# Design review: a minibinder for YtxJ

The target is the bacillithiol system redox-active protein YtxJ from Haliscomenobacteraceae.

Target sequence: MGFLDNIFRQQNADIFPEWKILQTEDQLDALIQDSHAKPVVLFKHSIYCGISARIMHQLEKDWNFNNEELDFYYLDLITFRPISNKIASVTGVVHQSPQVILLQEGQVRYHTSHHMISVTGLREALERA

Starting binder sequence: DPLTFSEADYLENVDDIIQMNSHLSIPDLGFVLLRFLRDTMLRLKAAHPDDPEYLEKAREIAVKITARKFAEAAERAAQQ

Co-folded model of the target and the binder:
């Protein structure tokens, strides 16, 4: 497996099957509206950071949400920099990497970054909202 | 747009990569930045396979930004 295969595989083929992939601004607009019906989590991630790889692996390993509890969107923030910037602009959450943002009813209910990202933290935030 | 080269986006990405890897040694940071540069050019070539002038122009800009930002990071580390 070559270096290029690892990069493209991670972006397109290796994303955890339960997660949706955010790749367009239209998707971002739609998911914000969808948050009125079901919680939405945005996960900003980069393959160019070792901590991000560990955080992503831990989320996958511990993942225990079903499709009815929330929609989880993975963003390759480096490849899709304009979408990452739009998230910061429309949510008011200062960019961090890696970062999760929980949206409900078009509002940010929870966000955290770096080592604080966990399935347990997301579940607690979802139950508190 | 990931199918076009944006100097502003490239610069923001380099800054973000340096920030998120602040714990790496300077040689390891250099490796990560070179991987990012290479990946960027491969993605652009895939999108613009018949436009070598565009690709060369984008490469010149990316190399200049990457070299400048790496040198700045190395200088900051030497002053620690």

All structures and changes in binding described here are computed predictions, not laboratory measurements.

## Asp16Glu

The first edit lengthens Asp16 on binder helix 1, which lies against target Arg81, forms a salt bridge with it and hydrogen-bonds to target His95. The design ranks worse than the start. Glu16 keeps both polar links, but the binder shifts, separating its Ile17 from target Ile78 and its Met20 from target Ser97. The extra reach may disturb the helix more than new contacts elsewhere can repay.

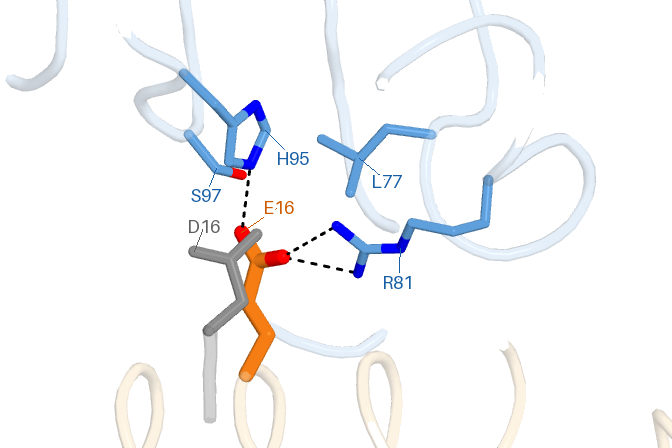
Asp16Glu, with the old side chain gray, the new one orange, and target residues including Arg81 and His95 blue. Here and below, any dashes link polar atoms that lie close in one sampled model; the text goes by what most predictions agree on, which may be fewer bonds.

## Asp1Ser, Asn13Asp and Met20Ser

Binder Asp1 grazes target Pro82, Asn13 hydrogen-bonds to the target's Ile78 backbone and Arg81, and Met20 rests on target Cys49 and Ser97. With all three replaced, the modelled interaction gets much weaker. In a shifted pose, Ser1 has no lasting contact, Ser20 reaches only Cys49, and Asp13 gains a salt bridge to Arg81 but loses the backbone bond. Aspartate lacks asparagine's hydrogen-bond donor, a plausible cause that this combination cannot isolate.

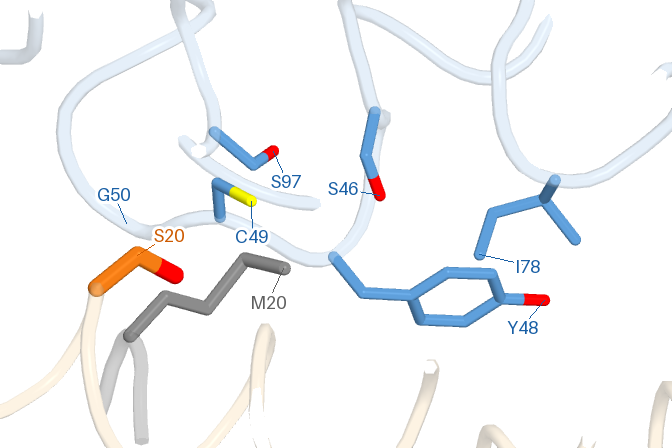
Met20Ser beside target Tyr48, Cys49 and Ser97.

## Pro2Ala, Ile17Leu and Arg35Phe

Binder Pro2 sits on target Thr79 and Phe80, Ile17 meets target Tyr48 and Ile78, and Arg35 on helix 2 skims Tyr48. The calculation disfavors the edited design. Leu17 keeps its partners and Phe35 finds target Leu4, but the pose moves, Ala2 disengages and binder Asp39 no longer lies against Tyr48. These losses may outweigh the added hydrophobic contact.

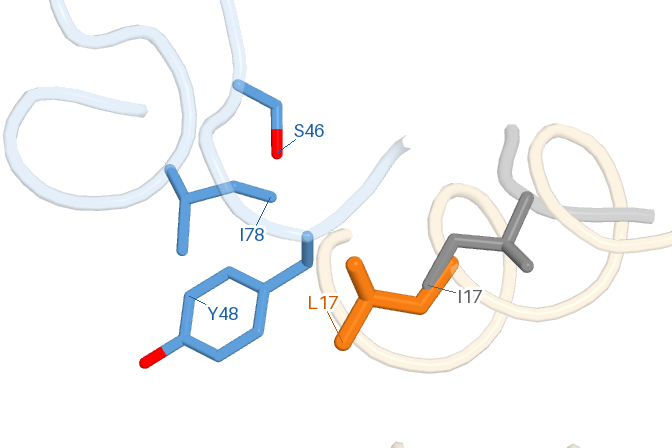
Ile17Leu with target Ser46, Tyr48 and Ile78.

## Asn13His

Histidine replaces binder Asn13, which fits against target Ile78 and Arg81 and hydrogen-bonds to both. The result is far inferior by the score. No reliable binding arrangement emerges, so new contacts cannot be described. The ring probably cannot reproduce the bonding geometry of the smaller amide.

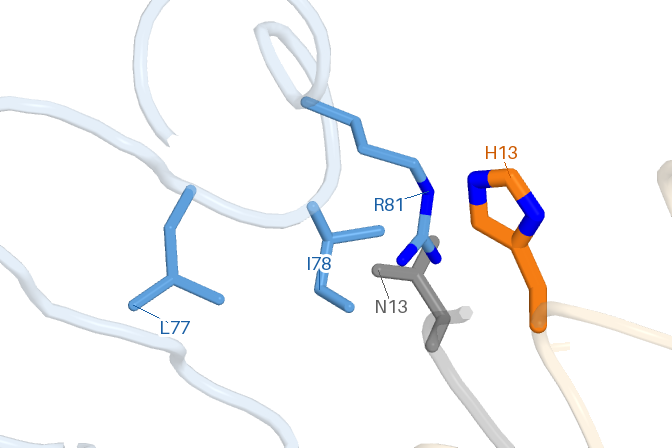
Asn13His with target Leu77, Ile78 and Arg81.

## Asp16Tyr

An aromatic ring takes the place of binder Asp16, the acidic partner of target Arg81 and His95. This design ranks far worse. Tyr16 leans on both residues without the salt bridge or hydrogen bond, and the displaced binder loses its bonds from Glu12 to target Asn85 and from Asn13 to the target's Ile78 backbone. Bulk appears to be a poor substitute for charge here.

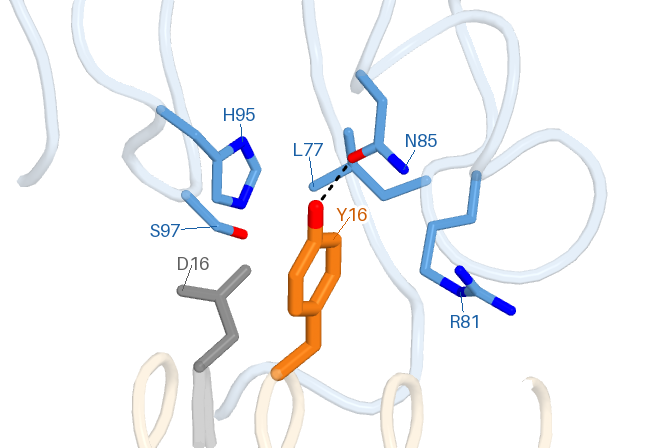
Asp16Tyr near target Arg81, Asn85 and His95.

## Glu12Ala

This edit trims binder Glu12, which runs along target Arg81 and hydrogen-bonds to target Asn85. The modelled interaction weakens, leaving the start as the incumbent. Ala12 scarcely reaches Arg81, and as the pose changes, binder Ile17 leaves target Ile78. The long polar side chain likely helps hold helix 1 in position.

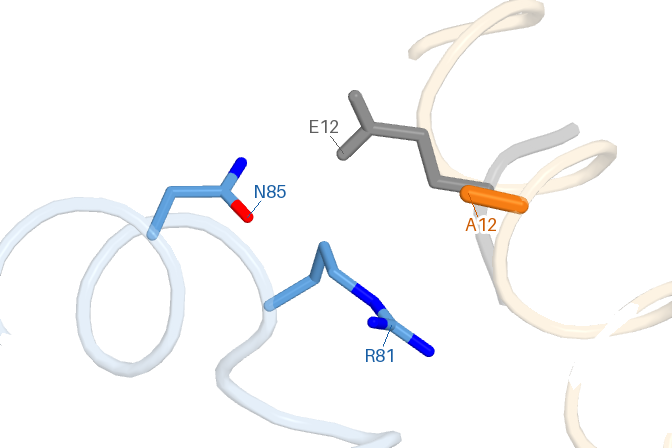
Glu12Ala opposite target Arg81 and Asn85.

## Met20Asp

Binder Met20, in contact with target Cys49 and Ser97, becomes a short acid. The edit is computed to be favorable, and this design becomes the incumbent. Asp20 stays against Cys49 and adds a hydrogen bond to Ser97. The binder also settles differently, bringing its Leu24 onto target Phe3 and its Phe31 onto target Leu4 and Phe8. A carboxylate may suit the serine hydroxyl better than methionine does, although the gain could also come from engaging the target's hydrophobic N-terminal helix.

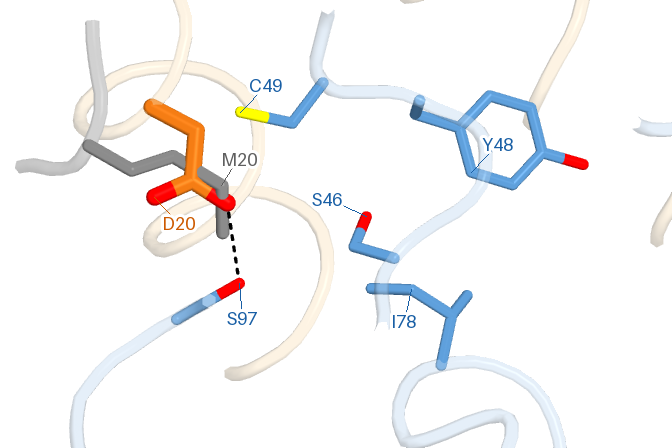
Met20Asp among target Ser46, Cys49 and Ser97.

## Pro2Leu, Val32Phe and Arg35Glu

In the new incumbent, Pro2 touches target Thr79 and Phe80, Val32 touches target Tyr48, and Arg35 touches target Phe8. The edited design ranks worse. Leu2 comes free, while Phe32 and Glu35 both lie on Tyr48. The pose shifts, costing the binder contacts with target Phe3 and Phe8 and a hydrogen bond from its Asp39 to target Gln11. This retreat from the N-terminal helix may explain the decline.

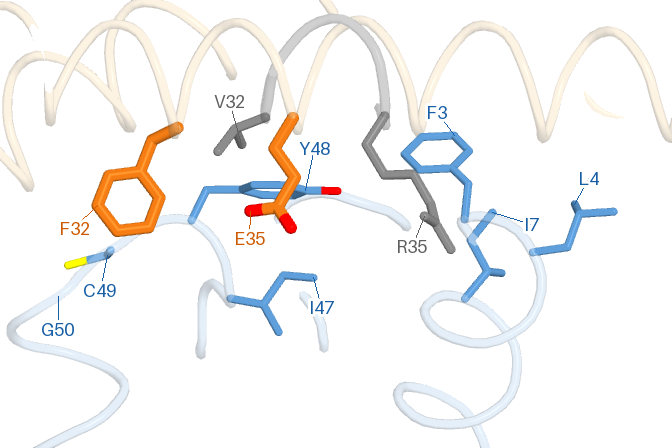
Val32Phe and Arg35Glu with target Phe3, Leu4, Ile7 and Tyr48.

## Leu3Gly, Asp16Glu and Ile61Glu

Binder Leu3 and Ile61 have no stable target contact, while Asp16 pairs with target Arg81 and His95. Editing all three leaves the ranking about level, and the incumbent stays. Gly3 and Glu61 remain unengaged. Glu16 keeps both partners and adds a hydrogen bond to target Ser97, suggesting that the longer acid is tolerated in this background.

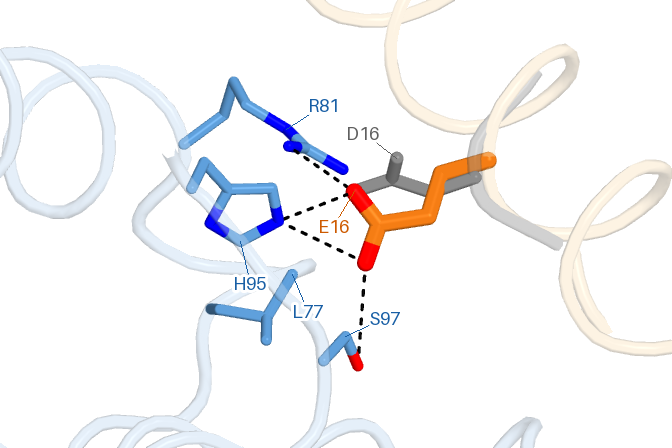
Asp16Glu beside target Arg81, His95 and Ser97.

## Asp9Glu

Binder Asp9, which rests against target Arg81 and Pro82, gains a methylene group. The calculation disfavors the edit. Glu9 touches the same residues, but binder Pro2 lifts off target Thr79 and Phe80. Since the charge is unchanged, the extra length may be unsettling the binder's nearby N-terminal loop.

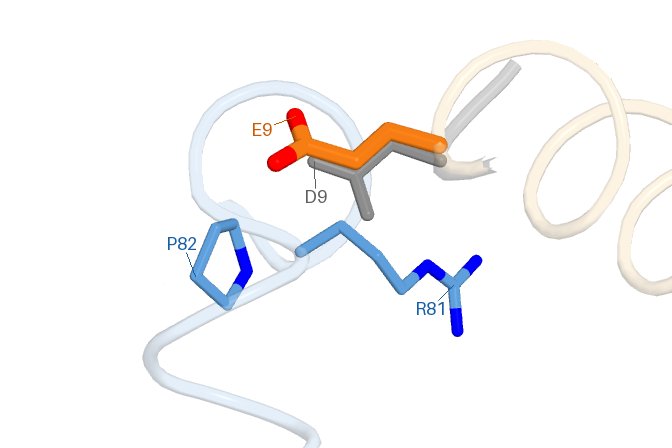
Asp9Glu next to target Arg81 and Pro82.

## Asp16Glu, His23Ser and Arg59Leu

Of these binder positions, only Asp16 steadily engages the target, at Arg81 and His95. The modelled interaction is essentially unchanged, and the edits are not kept. Glu16 again adds a bond to target Ser97, while Ser23 and Leu59 stay clear. Binder Arg35 picks up target Tyr48, but Phe31 leaves target Phe8 and Asp39 loses its bond to target Gln11, so gains and losses may cancel.

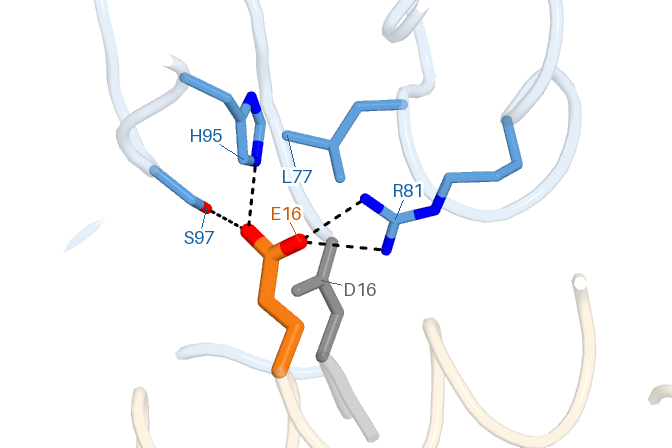
Asp16Glu with target Leu77, Arg81, His95 and Ser97.

## Asn21Thr, Leu24Tyr and Arg35Lys

Binder Asn21 hydrogen-bonds to the backbone of target Tyr48, while Leu24 and Arg35 lie on target Phe3 and Phe8 respectively. The combination is far inferior by the score. Thr21 has no lasting contact, Tyr24 switches to bonding with the target's Gly50 backbone, and Lys35 moves to Tyr48. Binder Phe31 also leaves Phe8. Losing the Tyr48 backbone bond along with the phenylalanine contacts is a likely cause, though no single edit can be blamed.

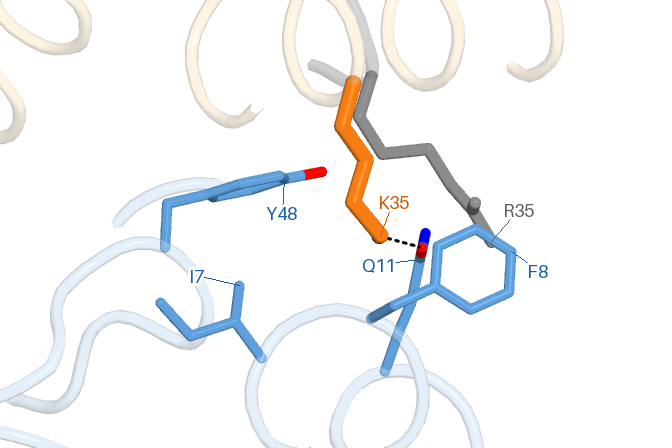
Arg35Lys near target Ile7, Phe8, Gln11 and Tyr48.

## Asp39Ser

Serine replaces Asp39 on binder helix 2, which hydrogen-bonds to target Gln11 and Tyr48. The modelled interaction becomes far weaker. The binder's placement is too uncertain for contacts to be read. A short, neutral serine presumably cannot span the tyrosine hydroxyl and glutamine amide as the carboxylate does.

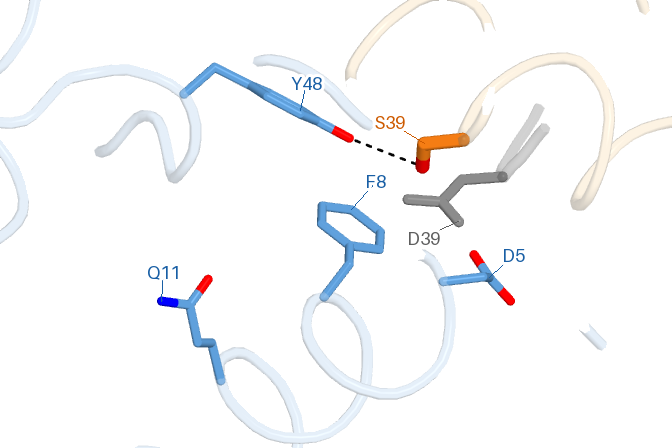
Asp39Ser with target Phe8, Gln11 and Tyr48.

## Asp16Glu, Phe31Leu and Arg35Lys

Binder Asp16 pairs with target Arg81 and His95, Phe31 covers target Leu4 and Phe8, and Arg35 also meets Phe8. The calculation favors this design, and all three edits pass into the incumbent. Glu16 retains its polar links and lies against His95, while Leu31 only brushes its partners. Lys35 fits among target Ile7, Phe8, Gln11 and Tyr48, hydrogen-bonding to Gln11 as binder Asp39 gives up that bond. The smaller leucine may make room for lysine's aliphatic stem and charged tip. Both Glu16 and Lys35 also appear in designs that rank worse, so the benefit seems to depend on context.

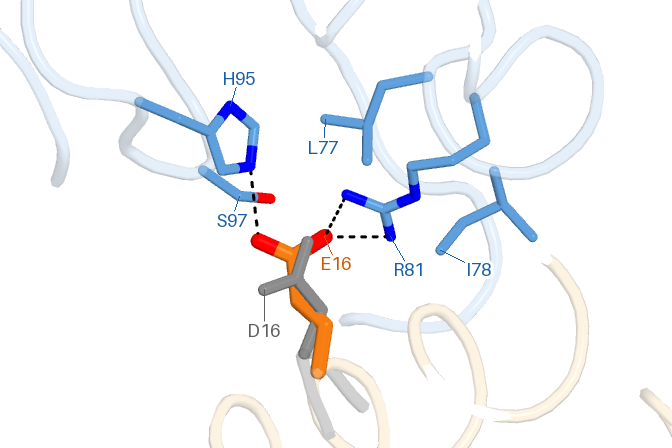
Asp16Glu among target Ile78, Arg81, His95 and Ser97.

## Arg59Leu

Arg59 on binder helix 3 has no persistent target contact. With leucine there, the design ranks about the same and is not carried forward. Leu59 is equally unengaged, as expected for a position outside the interface.

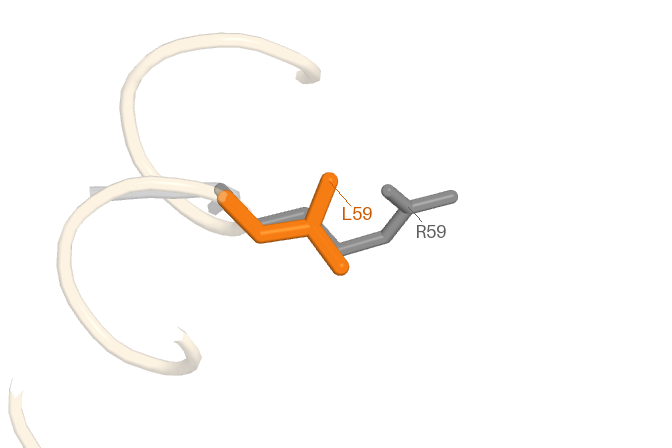
Arg59Leu, with no target residue near enough to draw.

## His23Tyr, Lys35Val and Arg43Thr

Binder His23 is free of steady contacts, Lys35 meets target Ile7, Phe8, Gln11 and Tyr48, and Arg43 touches target Thr79. The calculation shows no clear preference, so the incumbent stands. Tyr23 grazes target Phe3 and Gly50, Thr43 disengages, and Val35 retains Ile7 and Phe8. Nonpolar contact at position 35 may therefore matter more than the Gln11 bond, though the accompanying edits blur the comparison.

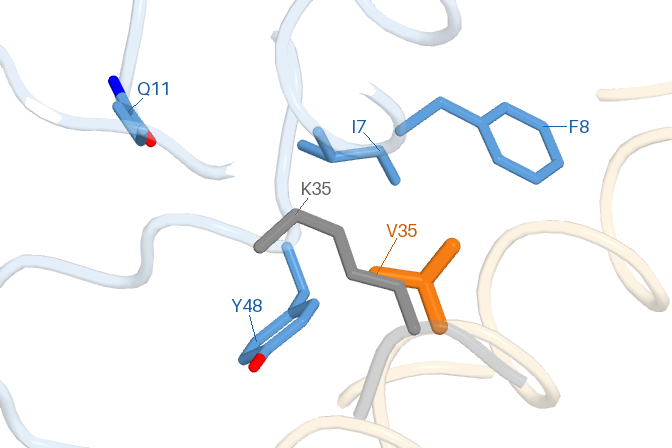
Lys35Val beside target Ile7, Phe8, Gln11 and Tyr48.

## Glu12Lys, Asp28Glu and Lys35Glu

Charge is reversed at binder Glu12, now linked to target Arg81 and Asn85, and at Lys35, lodged between the target's N-terminal helix and Tyr48. Binder Asp28, on target Leu4, is lengthened. The design is computed to be strongly unfavorable. All three new side chains make only glancing contact. Lys12 probably faces repulsion from Arg81, and Glu35 may be ill suited to the hydrophobic surface of target Ile7 and Phe8.

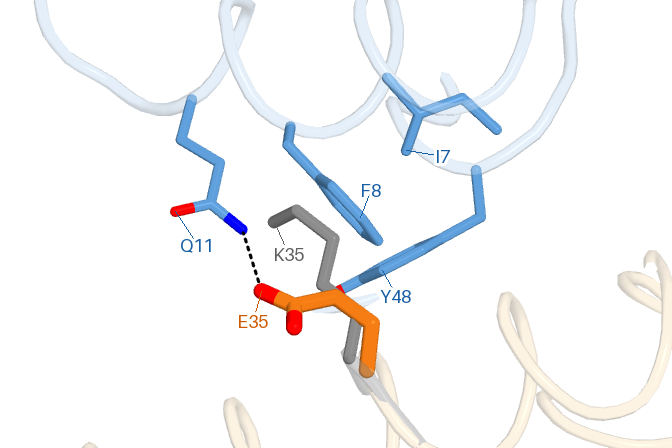
Lys35Glu with target Ile7, Phe8, Gln11 and Tyr48.

## Asp9Trp, Asn13Asp and Lys35Leu

Binder Asp9 rests on target Arg81 and Pro82, Asn13 bonds to the target's Ile78 backbone and Arg81, and Lys35 contacts the target's N-terminal helix and Tyr48. This design ranks far worse. It yields no dependable pose, so contacts cannot explain the result. Asn13Asp is a suspect, since every design replacing that amide falls sharply, but the bulky tryptophan could also contribute.

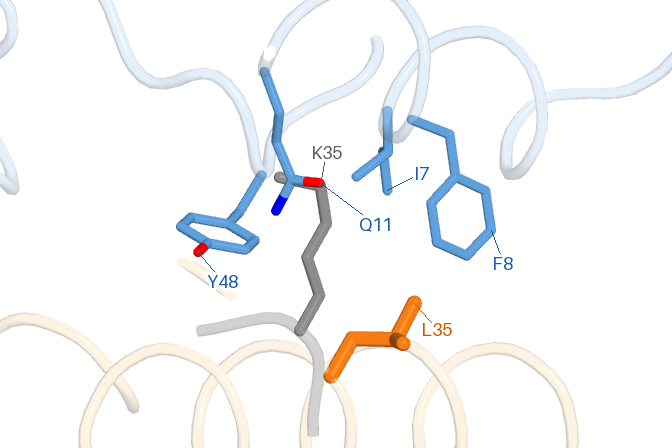
Lys35Leu with target Ile7, Phe8, Gln11 and Tyr48.

## Glu12Gln, Asn21Tyr and Val32Ala

Binder Glu12 bonds to target Arg81 and Asn85, Asn21 bonds to the target's Tyr48 backbone, and Val32 nestles against target Ile7 and Tyr48. The modelled interaction weakens greatly. Tyr21 preserves a backbone bond and adds contact with target Cys49, but Gln12 loses both polar links and Ala32 hardly reaches Tyr48. The missing charge and hydrophobic bulk are plausible causes, though their effects cannot be separated.

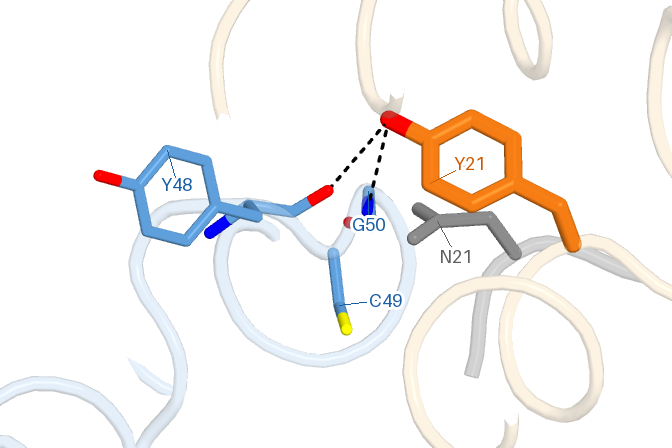
Asn21Tyr near target Tyr48, Cys49 and Gly50, with the old binder overlaid on the new pose.

## The resulting design: Asp16Glu, Met20Asp, Phe31Leu and Arg35Lys

The best design carries these four edits and ranks far better than the start, with a confidently predicted interface.

Final binder sequence: DPLTFSEADYLENVDEIIQDNSHLSIPDLGLVLLKFLRDTMLRLKAAHPDDPEYLEKAREIAVKITARKFAEAAERAAQQ

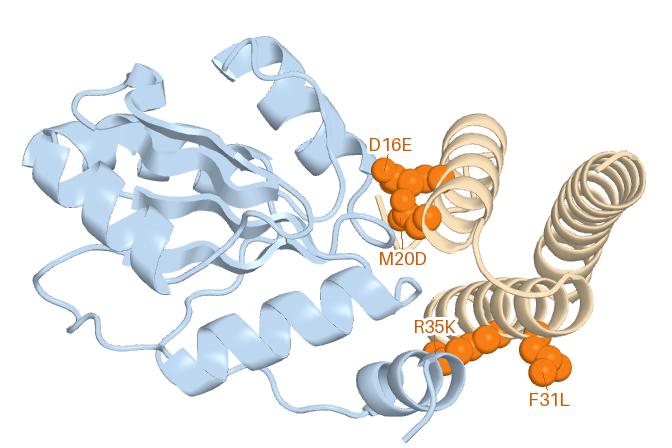
The final complex, with the target pale blue, the binder pale orange and the side chains that differ from the start as orange spheres.

## What the predictions favor against YtxJ

On binder helix 1, the predictions favor acids facing target Arg81, Asn85 and His95: aspartate at 9, glutamate at 12, and either acid at 16 depending on the surrounding sequence. Aspartate at 20, against target Cys49, is the only edit shown to help alone, although its bond to target Ser97 is absent from the final model. Binder Asn13 and Asn21 supply amides that bond to the target backbone, with the clearer evidence for keeping Asn13.

Around target Tyr48, the favored arrangement combines the binder's hydrophobic Ile17, Val32 and Phe36 with a hydrogen bond from Asp39. Binder Leu24 and position 35 extend the interface onto target Phe3, Ile7 and Phe8. Lysine at 35 is favored alongside Leu31 and Glu16, and valine appears tolerable.

The calculations argue against replacing binder Asn13, trimming Glu12 or Asp39, lengthening Asp9 or placing tyrosine at 16. Combined edits also caution against a positive charge at 12, an acid at 35 and the loss of Pro2. The helix 3 positions tested lie away from the target and offer no predicted gain.